How does a small helical protein grip a surface that is partly greasy and partly charged? This site on small ribosomal subunit protein cS23 from Euglena mixes hydrophobic side chains on β-strands with acidic and basic groups and exposed backbone. A binder must cover the former while leaving the latter with partners or water.

Target: MKKELILKFLWLEKSIAVCLDQKVGDSITPLTEFFFWPQKDAWEEMKNFLESQSWITQSDSVNLLNNITEVINFWQERDTNVIDRKHISNLREKFPDIIVIGQ

Starting 71-residue minibinder: QSEFEEVIEELLEFEDPVLREVGQKIKEYEGNPNGVKRVFQIIAALRNEFEDDEEIVKKLKELREVYRAMQ

Every structure and binding change here comes from a computational model judging predicted interfaces, not from measurement. Each round mutates the reference, the best binder so far.

## Round 1: p.Val22Glu and p.Arg38Glu

Binder Val22, in helix 2, grazes target Ile101. Binder Arg38, in helix 3, packs against target Cys19, Pro30, Glu33 and Phe34, hydrogen-bonds to backbone and forms a salt bridge with target Asp21. What is the predicted consequence for binding?

Result: Greatly reduced binding. The model finds no reliable pose. Glu38 would plausibly repel target Asp21, though either mutation could be responsible.

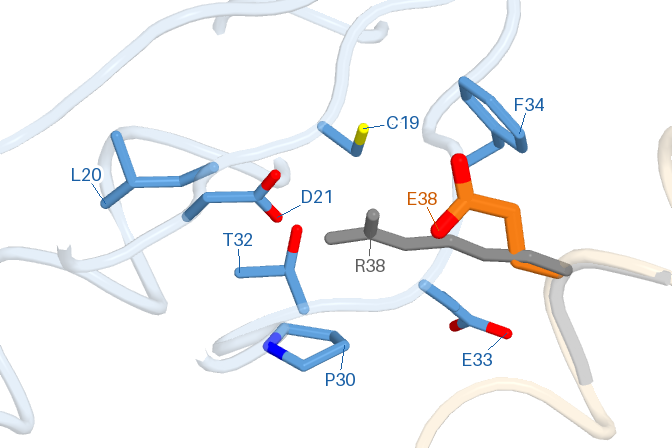
p.Arg38Glu laid onto the earlier pose, old side chain gray and new orange, with target residues including Asp21 and Phe34 in blue. In every panel, a dashed line is a polar contact in that particular model; the discussion ignores those that don't recur across predictions.

## Round 2: p.Glu28Asp

Binder Glu28, in helix 2, has no lasting target contact. Does shortening it leave predicted binding unchanged?

Result: No, binding goes up, and this becomes the reference. Asp28 makes no lasting contact either, and binder Arg38 now lies near the like-charged target Lys8. Neither explains the gain.

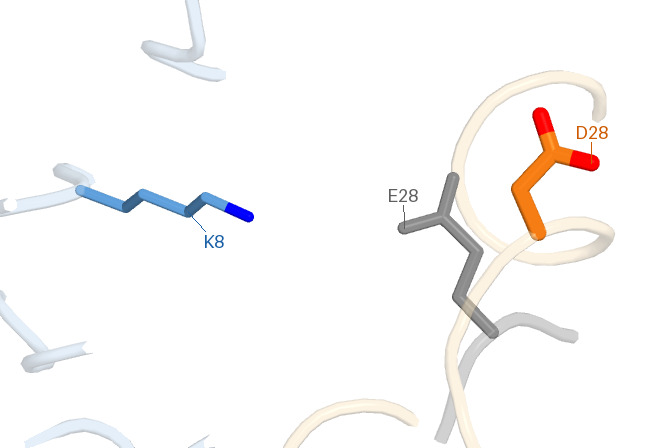
p.Glu28Asp with target Lys8.

## Round 3: p.Gly35Phe

Binder Gly35, in a loop, brushes target Pro30. Is the variant expected to bind better or worse than the reference?

Result: Neither; about the same, so the reference stays. Phe35 packs against Pro30, but the pose shifts and binder Glu21 loses its salt bridge to target Arg92. Gains and losses may cancel.

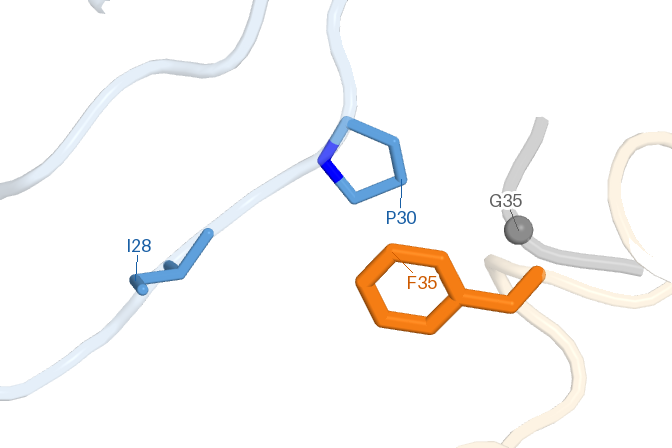
p.Gly35Phe with target Ile28 and Pro30.

## Round 4: p.Gly35Pro

The same glycine beside target Pro30 becomes proline. Is predicted binding worse or better?

Result: Much worse. Pro35 makes no steady contact, and binder Asn32 loses its hydrogen bond to the Pro30 backbone. Since phenylalanine is tolerated, proline's rigid backbone is a likelier cause than its size.

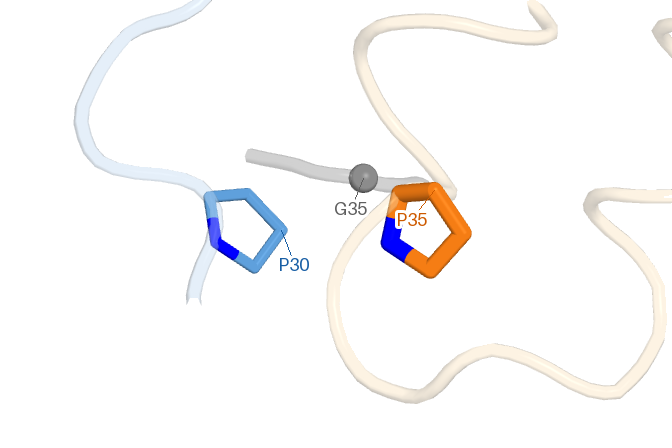
p.Gly35Pro with target Pro30.

## Round 5: p.Glu30Ala and p.Gln41Arg

Binder loop residue Glu30 skims target Pro30. Binder Gln41, in helix 3, hydrogen-bonds to target Glu33 and the Phe34 backbone, and packs on Phe34 and Phe36. How is binding predicted to respond?

Result: Sharply reduced binding. The pose moves and Ala30 loses touch. Arg41 forms a salt bridge with target Glu33 but leaves Phe34 and approaches positive Lys40. That may be a poor trade, although neither mutation is isolated.

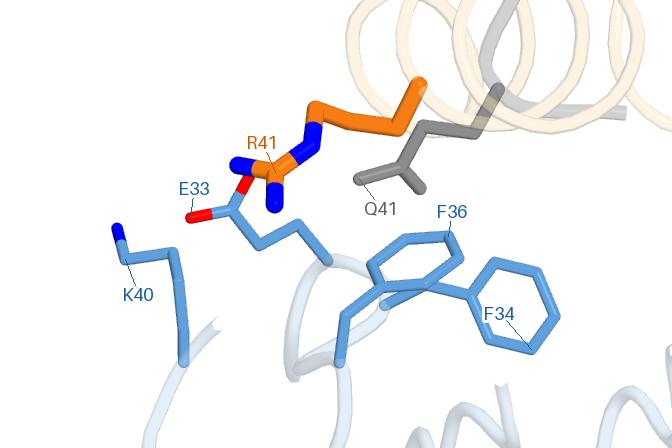
p.Gln41Arg with target Glu33, Phe34, Phe36 and Lys40.

## Round 6: p.Asn32Val

Binder loop residue Asn32 rests on target Pro30 and hydrogen-bonds to its backbone. Does valine leave computed binding unchanged?

Result: No, binding goes down. Val32 keeps the packing, but its side chain cannot hydrogen-bond, and the pose shifts. The polar link probably helps locate this loop.

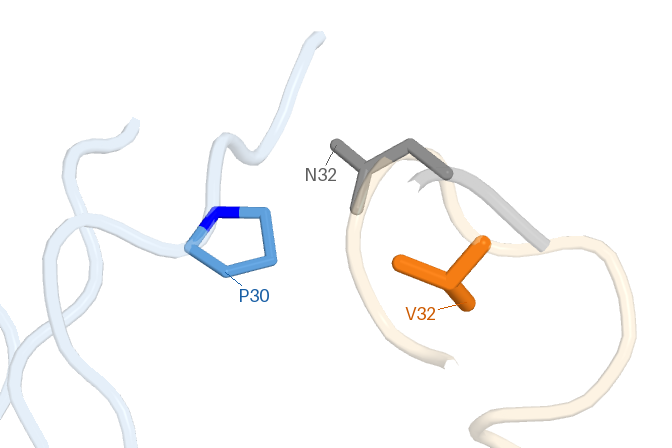
p.Asn32Val with target Pro30, the old binder laid onto the new pose.

## Round 7: p.Glu21Asp

Binder Glu21, in helix 2, forms a salt bridge with target Arg92. Would the variant be predicted to bind better or worse?

Result: Better than the reference, which it replaces. In a shifted pose, binder Asp21 gives up Arg92, packs on target Gly102 and hydrogen-bonds to the Gly102 and Gln103 backbone. Binder Lys25 settles on target Ile101, and binder Ala45 on Phe36. The shorter acid seems to suit the target's chain end and may seat both helices better.

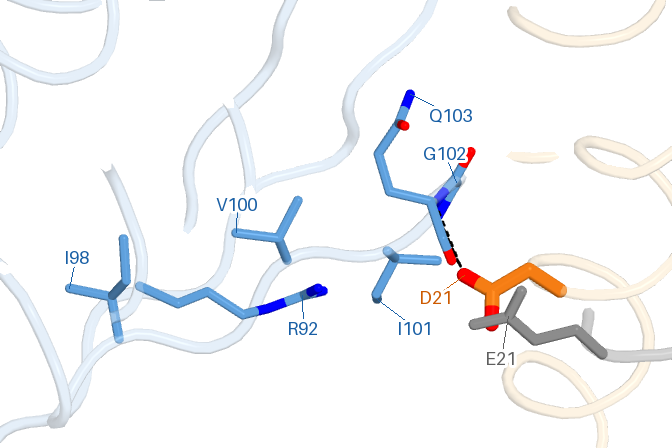
p.Glu21Asp with target Arg92, Ile101, Gly102 and Gln103.

## Round 8: p.Asp21Gly and p.Ala45Ser

Binder Asp21 holds the backbone of target Gly102 and Gln103, while binder Ala45, in helix 3, lies against target Phe36. Is modelled binding worse or better?

Result: Far worse. Gly21 merely grazes target Ile101, Ser45 still meets Phe36, and binder Gln41 loses its bond to target Glu33. The missing aspartate is a likely cause, but a hydroxyl against an aromatic ring may also cost something.

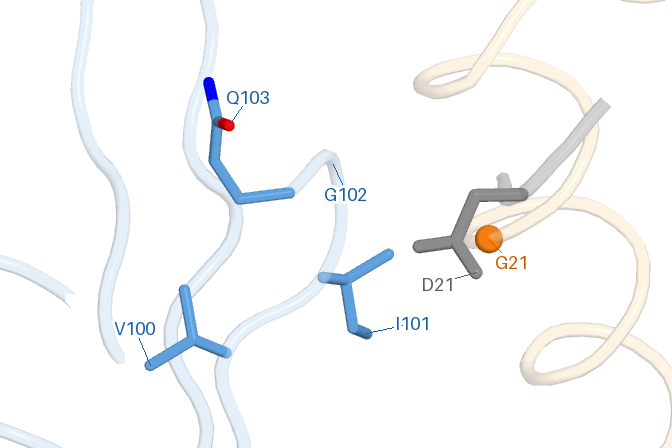
p.Asp21Gly with target Val100 through Gln103.

## Round 9: p.Tyr29Lys and p.Ala45Gln

Binder Tyr29, in helix 2, hydrogen-bonds to target Lys8, and binder Ala45 packs on target Phe36. What binding consequence is expected?

Result: Strongly reduced binding, with no dependable pose. Lys29 could repel target Lys8, and Gln45 could crowd Phe36; the effects cannot be separated.

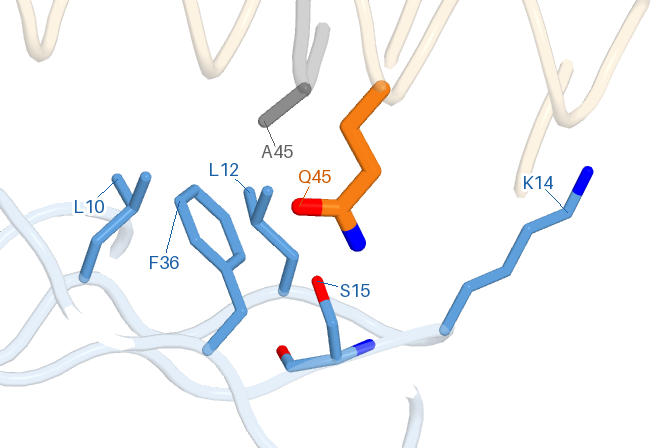
p.Ala45Gln laid onto the earlier pose, with target Leu10, Leu12 and Phe36.

## Round 10: p.Lys25Leu and p.Glu49Gln

Binder Lys25, in helix 2, lies on target Ile101. Binder Glu49, in helix 3, packs against target Leu12 and Glu13 and hydrogen-bonds to the Glu13 and Lys14 backbone. Does predicted binding stay unchanged?

Result: No, it drops steeply. Leu25 keeps Ile101, but Gln49 retains only its Glu13 contacts, and binder Asn48 also releases target Lys14. A carboxylate may hold this loop better than an amide, though Leu25 could share the blame.

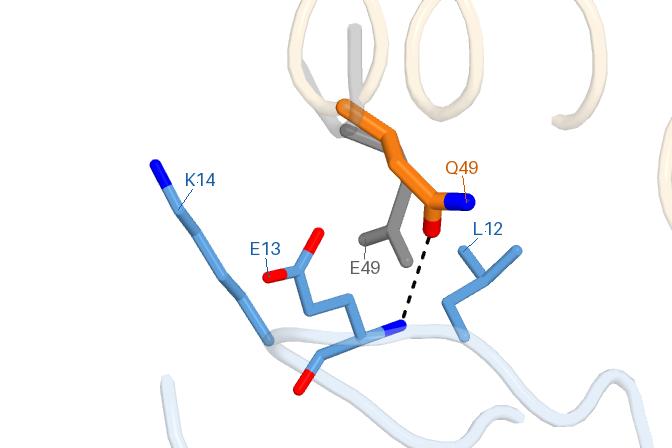
p.Glu49Gln with target Leu12, Glu13 and Lys14.

## Round 11: p.Glu49Tyr

Here binder Glu49, which grips the target's Leu12–Lys14 loop, changes alone. Should the variant bind better or worse in the model?

Result: Much worse than the reference. The binder repositions, Tyr49 lands on target Ile101 and Gly102, and binder Asp21 loses its backbone bonds. A bulky ring apparently cannot replace the acid at that loop.

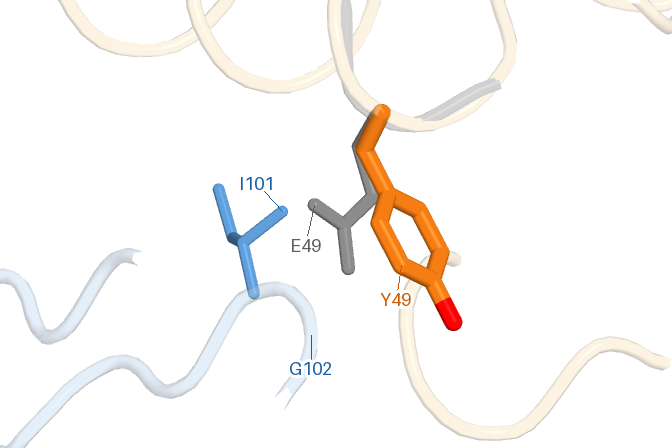
p.Glu49Tyr with target Ile101 and Gly102, the old binder laid onto the new pose.

## Round 12: p.Arg38Gly

Binder Arg38 sits near target Lys8, covers Cyx19, Pro30 and Phe34, pairs with target Asp21 and bonds to the Leu20 and Thr32 backbone. Is predicted binding worse or better with glycine?

Result: Far worse. Only a backbone hydrogen bond to target Glu33 remains at this position, and binder Gln41 loses its own bond to Glu33. Glycine probably leaves the hydrophobic patch uncovered and may loosen the helix.

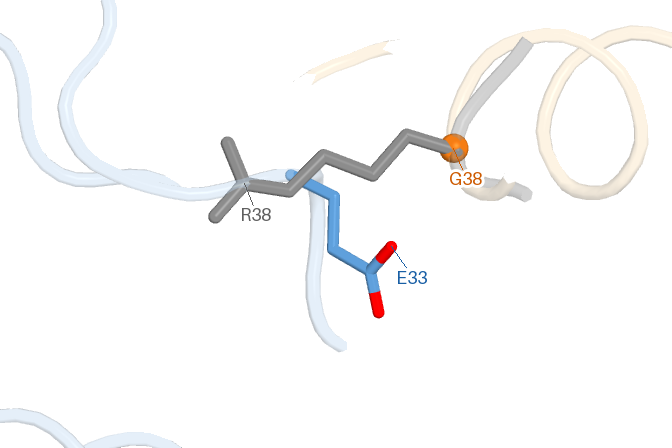
p.Arg38Gly with target Glu33, the old binder laid onto the new pose.

## Round 13: p.Glu49Leu

Binder Glu49 both packs on target Leu12 and bonds to the neighbouring backbone. What does the model predict for leucine?

Result: Greatly reduced binding, and no credible pose. Leucine could offer packing, but its side chain cannot accept hydrogen bonds, which likely matter more here.

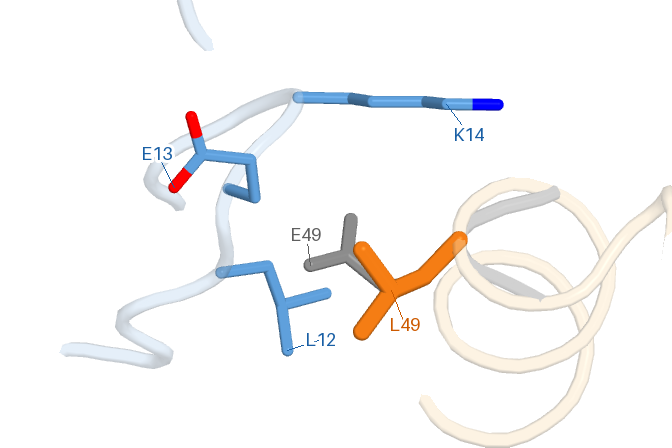
p.Glu49Leu laid onto the earlier pose, with target Leu12, Glu13 and Lys14.

## Round 14: p.Asp21Ile and p.Arg38Gln

Binder Asp21 bonds to the target's Gly102–Gln103 backbone. Binder Arg38 spans the patch around target Phe34 and pairs with target Asp21. Is expected binding unchanged?

Result: No, it falls a long way. Ile21 has no steady contact. Gln38 keeps the packing and the Thr32 backbone bond, and hydrogen-bonds to target Lys8 and Asp21. This points toward position 21 as the cause, without proving it.

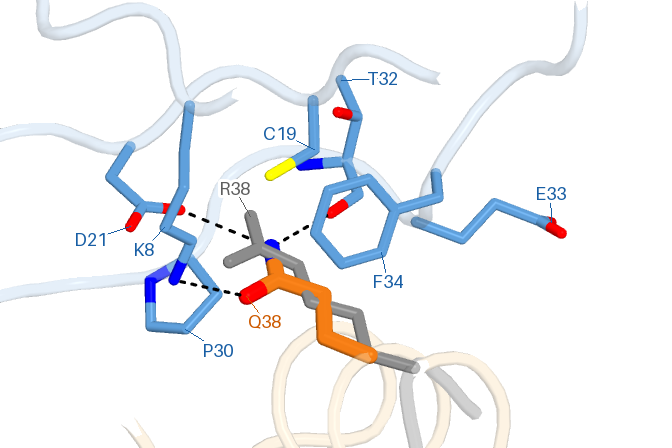
p.Arg38Gln with target Lys8, Cys19, Asp21, Pro30 and Phe34.

## Round 15: p.Val18Gln and p.Tyr29Pro

In binder helix 2, Val18 lightly touches target Leu12 and Gly102, and Tyr29 bonds to target Lys8. Would predicted binding be better or worse?

Result: Much worse than the reference. Gln18 bonds to the target Gly102 backbone, but the pose shifts and binder Asp21 loses its hold there. Pro29 only brushes target Pro30. Competition from glutamine, the lost Lys8 bond or a proline-distorted helix could each contribute.

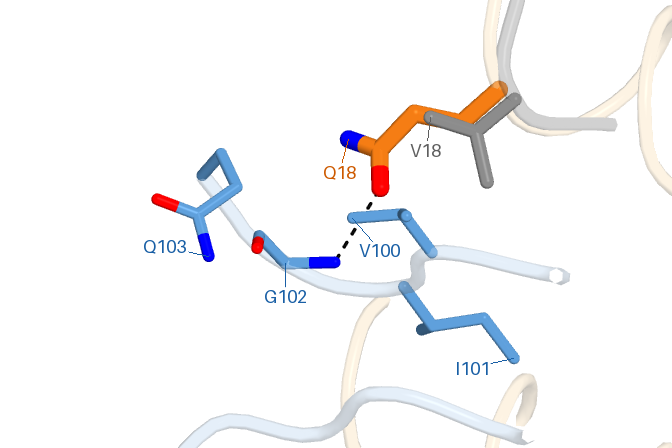
p.Val18Gln with target Val100 through Gln103, the old binder laid onto the new pose.

## Round 16: p.Lys25Asp

Binder Lys25 packs against target Ile101. Is computed binding worse or better with the charge reversed?

Result: Neither; essentially unchanged, and the mutation is not kept. Asp25 still touches Ile101 and gains a salt bridge with target Lys8, while binder Asp21 loses its bond to target Gln103. These changes may offset each other.

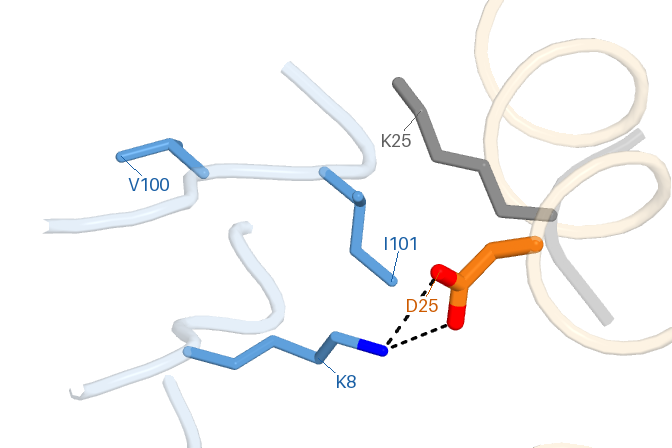
p.Lys25Asp with target Lys8, Val100 and Ile101.

## Round 17: p.Tyr29Arg

Binder Tyr29, the hydrogen-bond partner of target Lys8, now changes alone. What is the predicted effect?

Result: Severely reduced binding. Arg29 finds no lasting contact, and binder Val22 comes off target Ile101. Tyrosine's hydroxyl can accept a hydrogen bond from lysine, so losing that link plausibly matters, as it may with the lysine and proline variants.

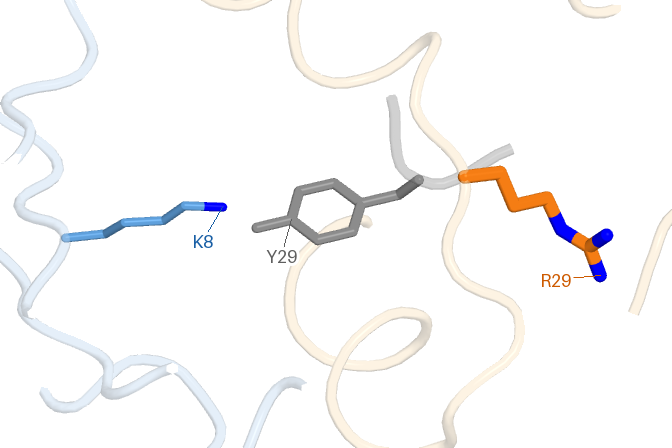
p.Tyr29Arg with target Lys8.

## Round 18: p.Lys37Arg and p.Glu49Ile

Binder Lys37, in helix 3, rests on target Glu33, and binder Glu49 holds the target's Leu12–Lys14 loop. Does modelled binding remain unchanged?

Result: No, it goes far down, and no trustworthy pose emerges. Ile49 is the likelier cause, given the leucine result, but Arg37 is not tested alone.

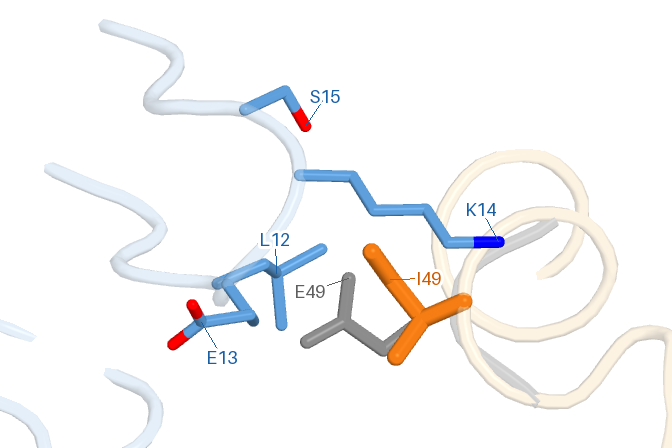
p.Glu49Ile laid onto the earlier pose, with target Leu12 through Ser15.

## Round 19: p.Arg38Gln and p.Asn48Asp

Binder Arg38 pairs with target Asp21 but lies close to positive target Lys8. Binder Asn48, in helix 3, bonds through its backbone to target Lys14. Is the variant predicted to bind better or worse?

Result: Better than the reference, and both mutations are kept. Gln38 hydrogen-bonds to target Lys8 and Asp21 while still covering Cys19, Pro30 and Phe34. Asp48 keeps its backbone bond, and binder Lys25 gains one to the target Val100 backbone. A neutral amide may suit a spot between opposite charges, and an acid may suit the vicinity of Lys14, but neither can be credited alone.

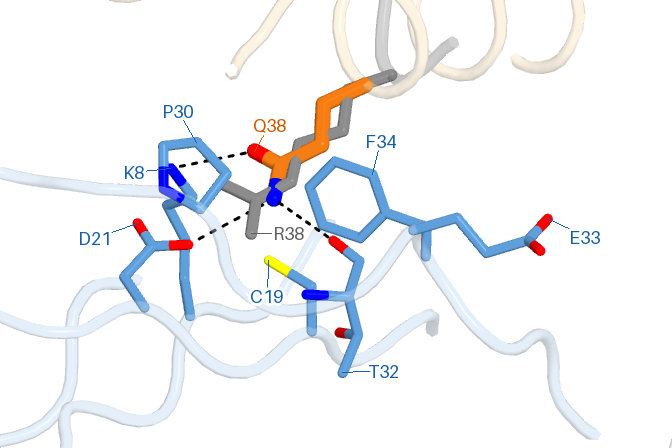
p.Arg38Gln with target Lys8, Asp21, Pro30, Thr32 and Phe34.

## What the predictions favor

The best design carries p.Glu21Asp, p.Glu28Asp, p.Arg38Gln and p.Asn48Asp. Its modelled interface is confident, and it is predicted to bind far better than the start.

Final binder: QSEFEEVIEELLEFEDPVLRDVGQKIKDYEGNPNGVKQVFQIIAALRDEFEDDEEIVKKLKELREVYRAMQ

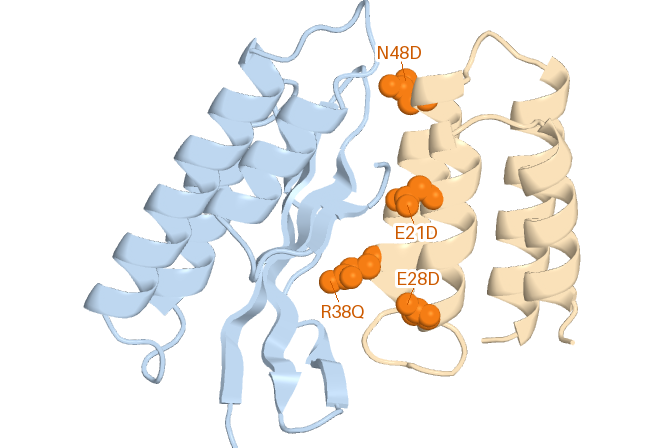
The final complex, target pale blue and binder pale orange, with side chains that differ from the start as orange spheres.

The predictions favor acids that meet exposed target backbone at both ends of the site: binder Asp21 at Gly102 and Gln103, and binder Glu49 at Glu13 and Lys14. Between them, binder position 38 suits a side chain that covers target Cys19, Pro30 and Phe34 and ends in a polar group. Glutamine, accompanied by Asp48, does best.

Around these, the model favors binder Tyr29 bonding to target Lys8, and a hydrogen-bonding side chain at loop position 32. The best design also keeps binder Gln41, Ile42 and Ala45 over the target's Phe34 and Phe36, and binder Val22 on Ile101. Binder position 25 accepts either charge, and position 35 tolerates bulk.

The predictions argue against hydrophobic or aromatic residues at binder position 49, glycine at 38, proline at 35 and arginine at 29. Removing the acid at 21 also looks costly, though it is only tested alongside other mutations. A new salt bridge is no guarantee of gain; on this target, hydrogen bonds to backbone appear to be the better guide.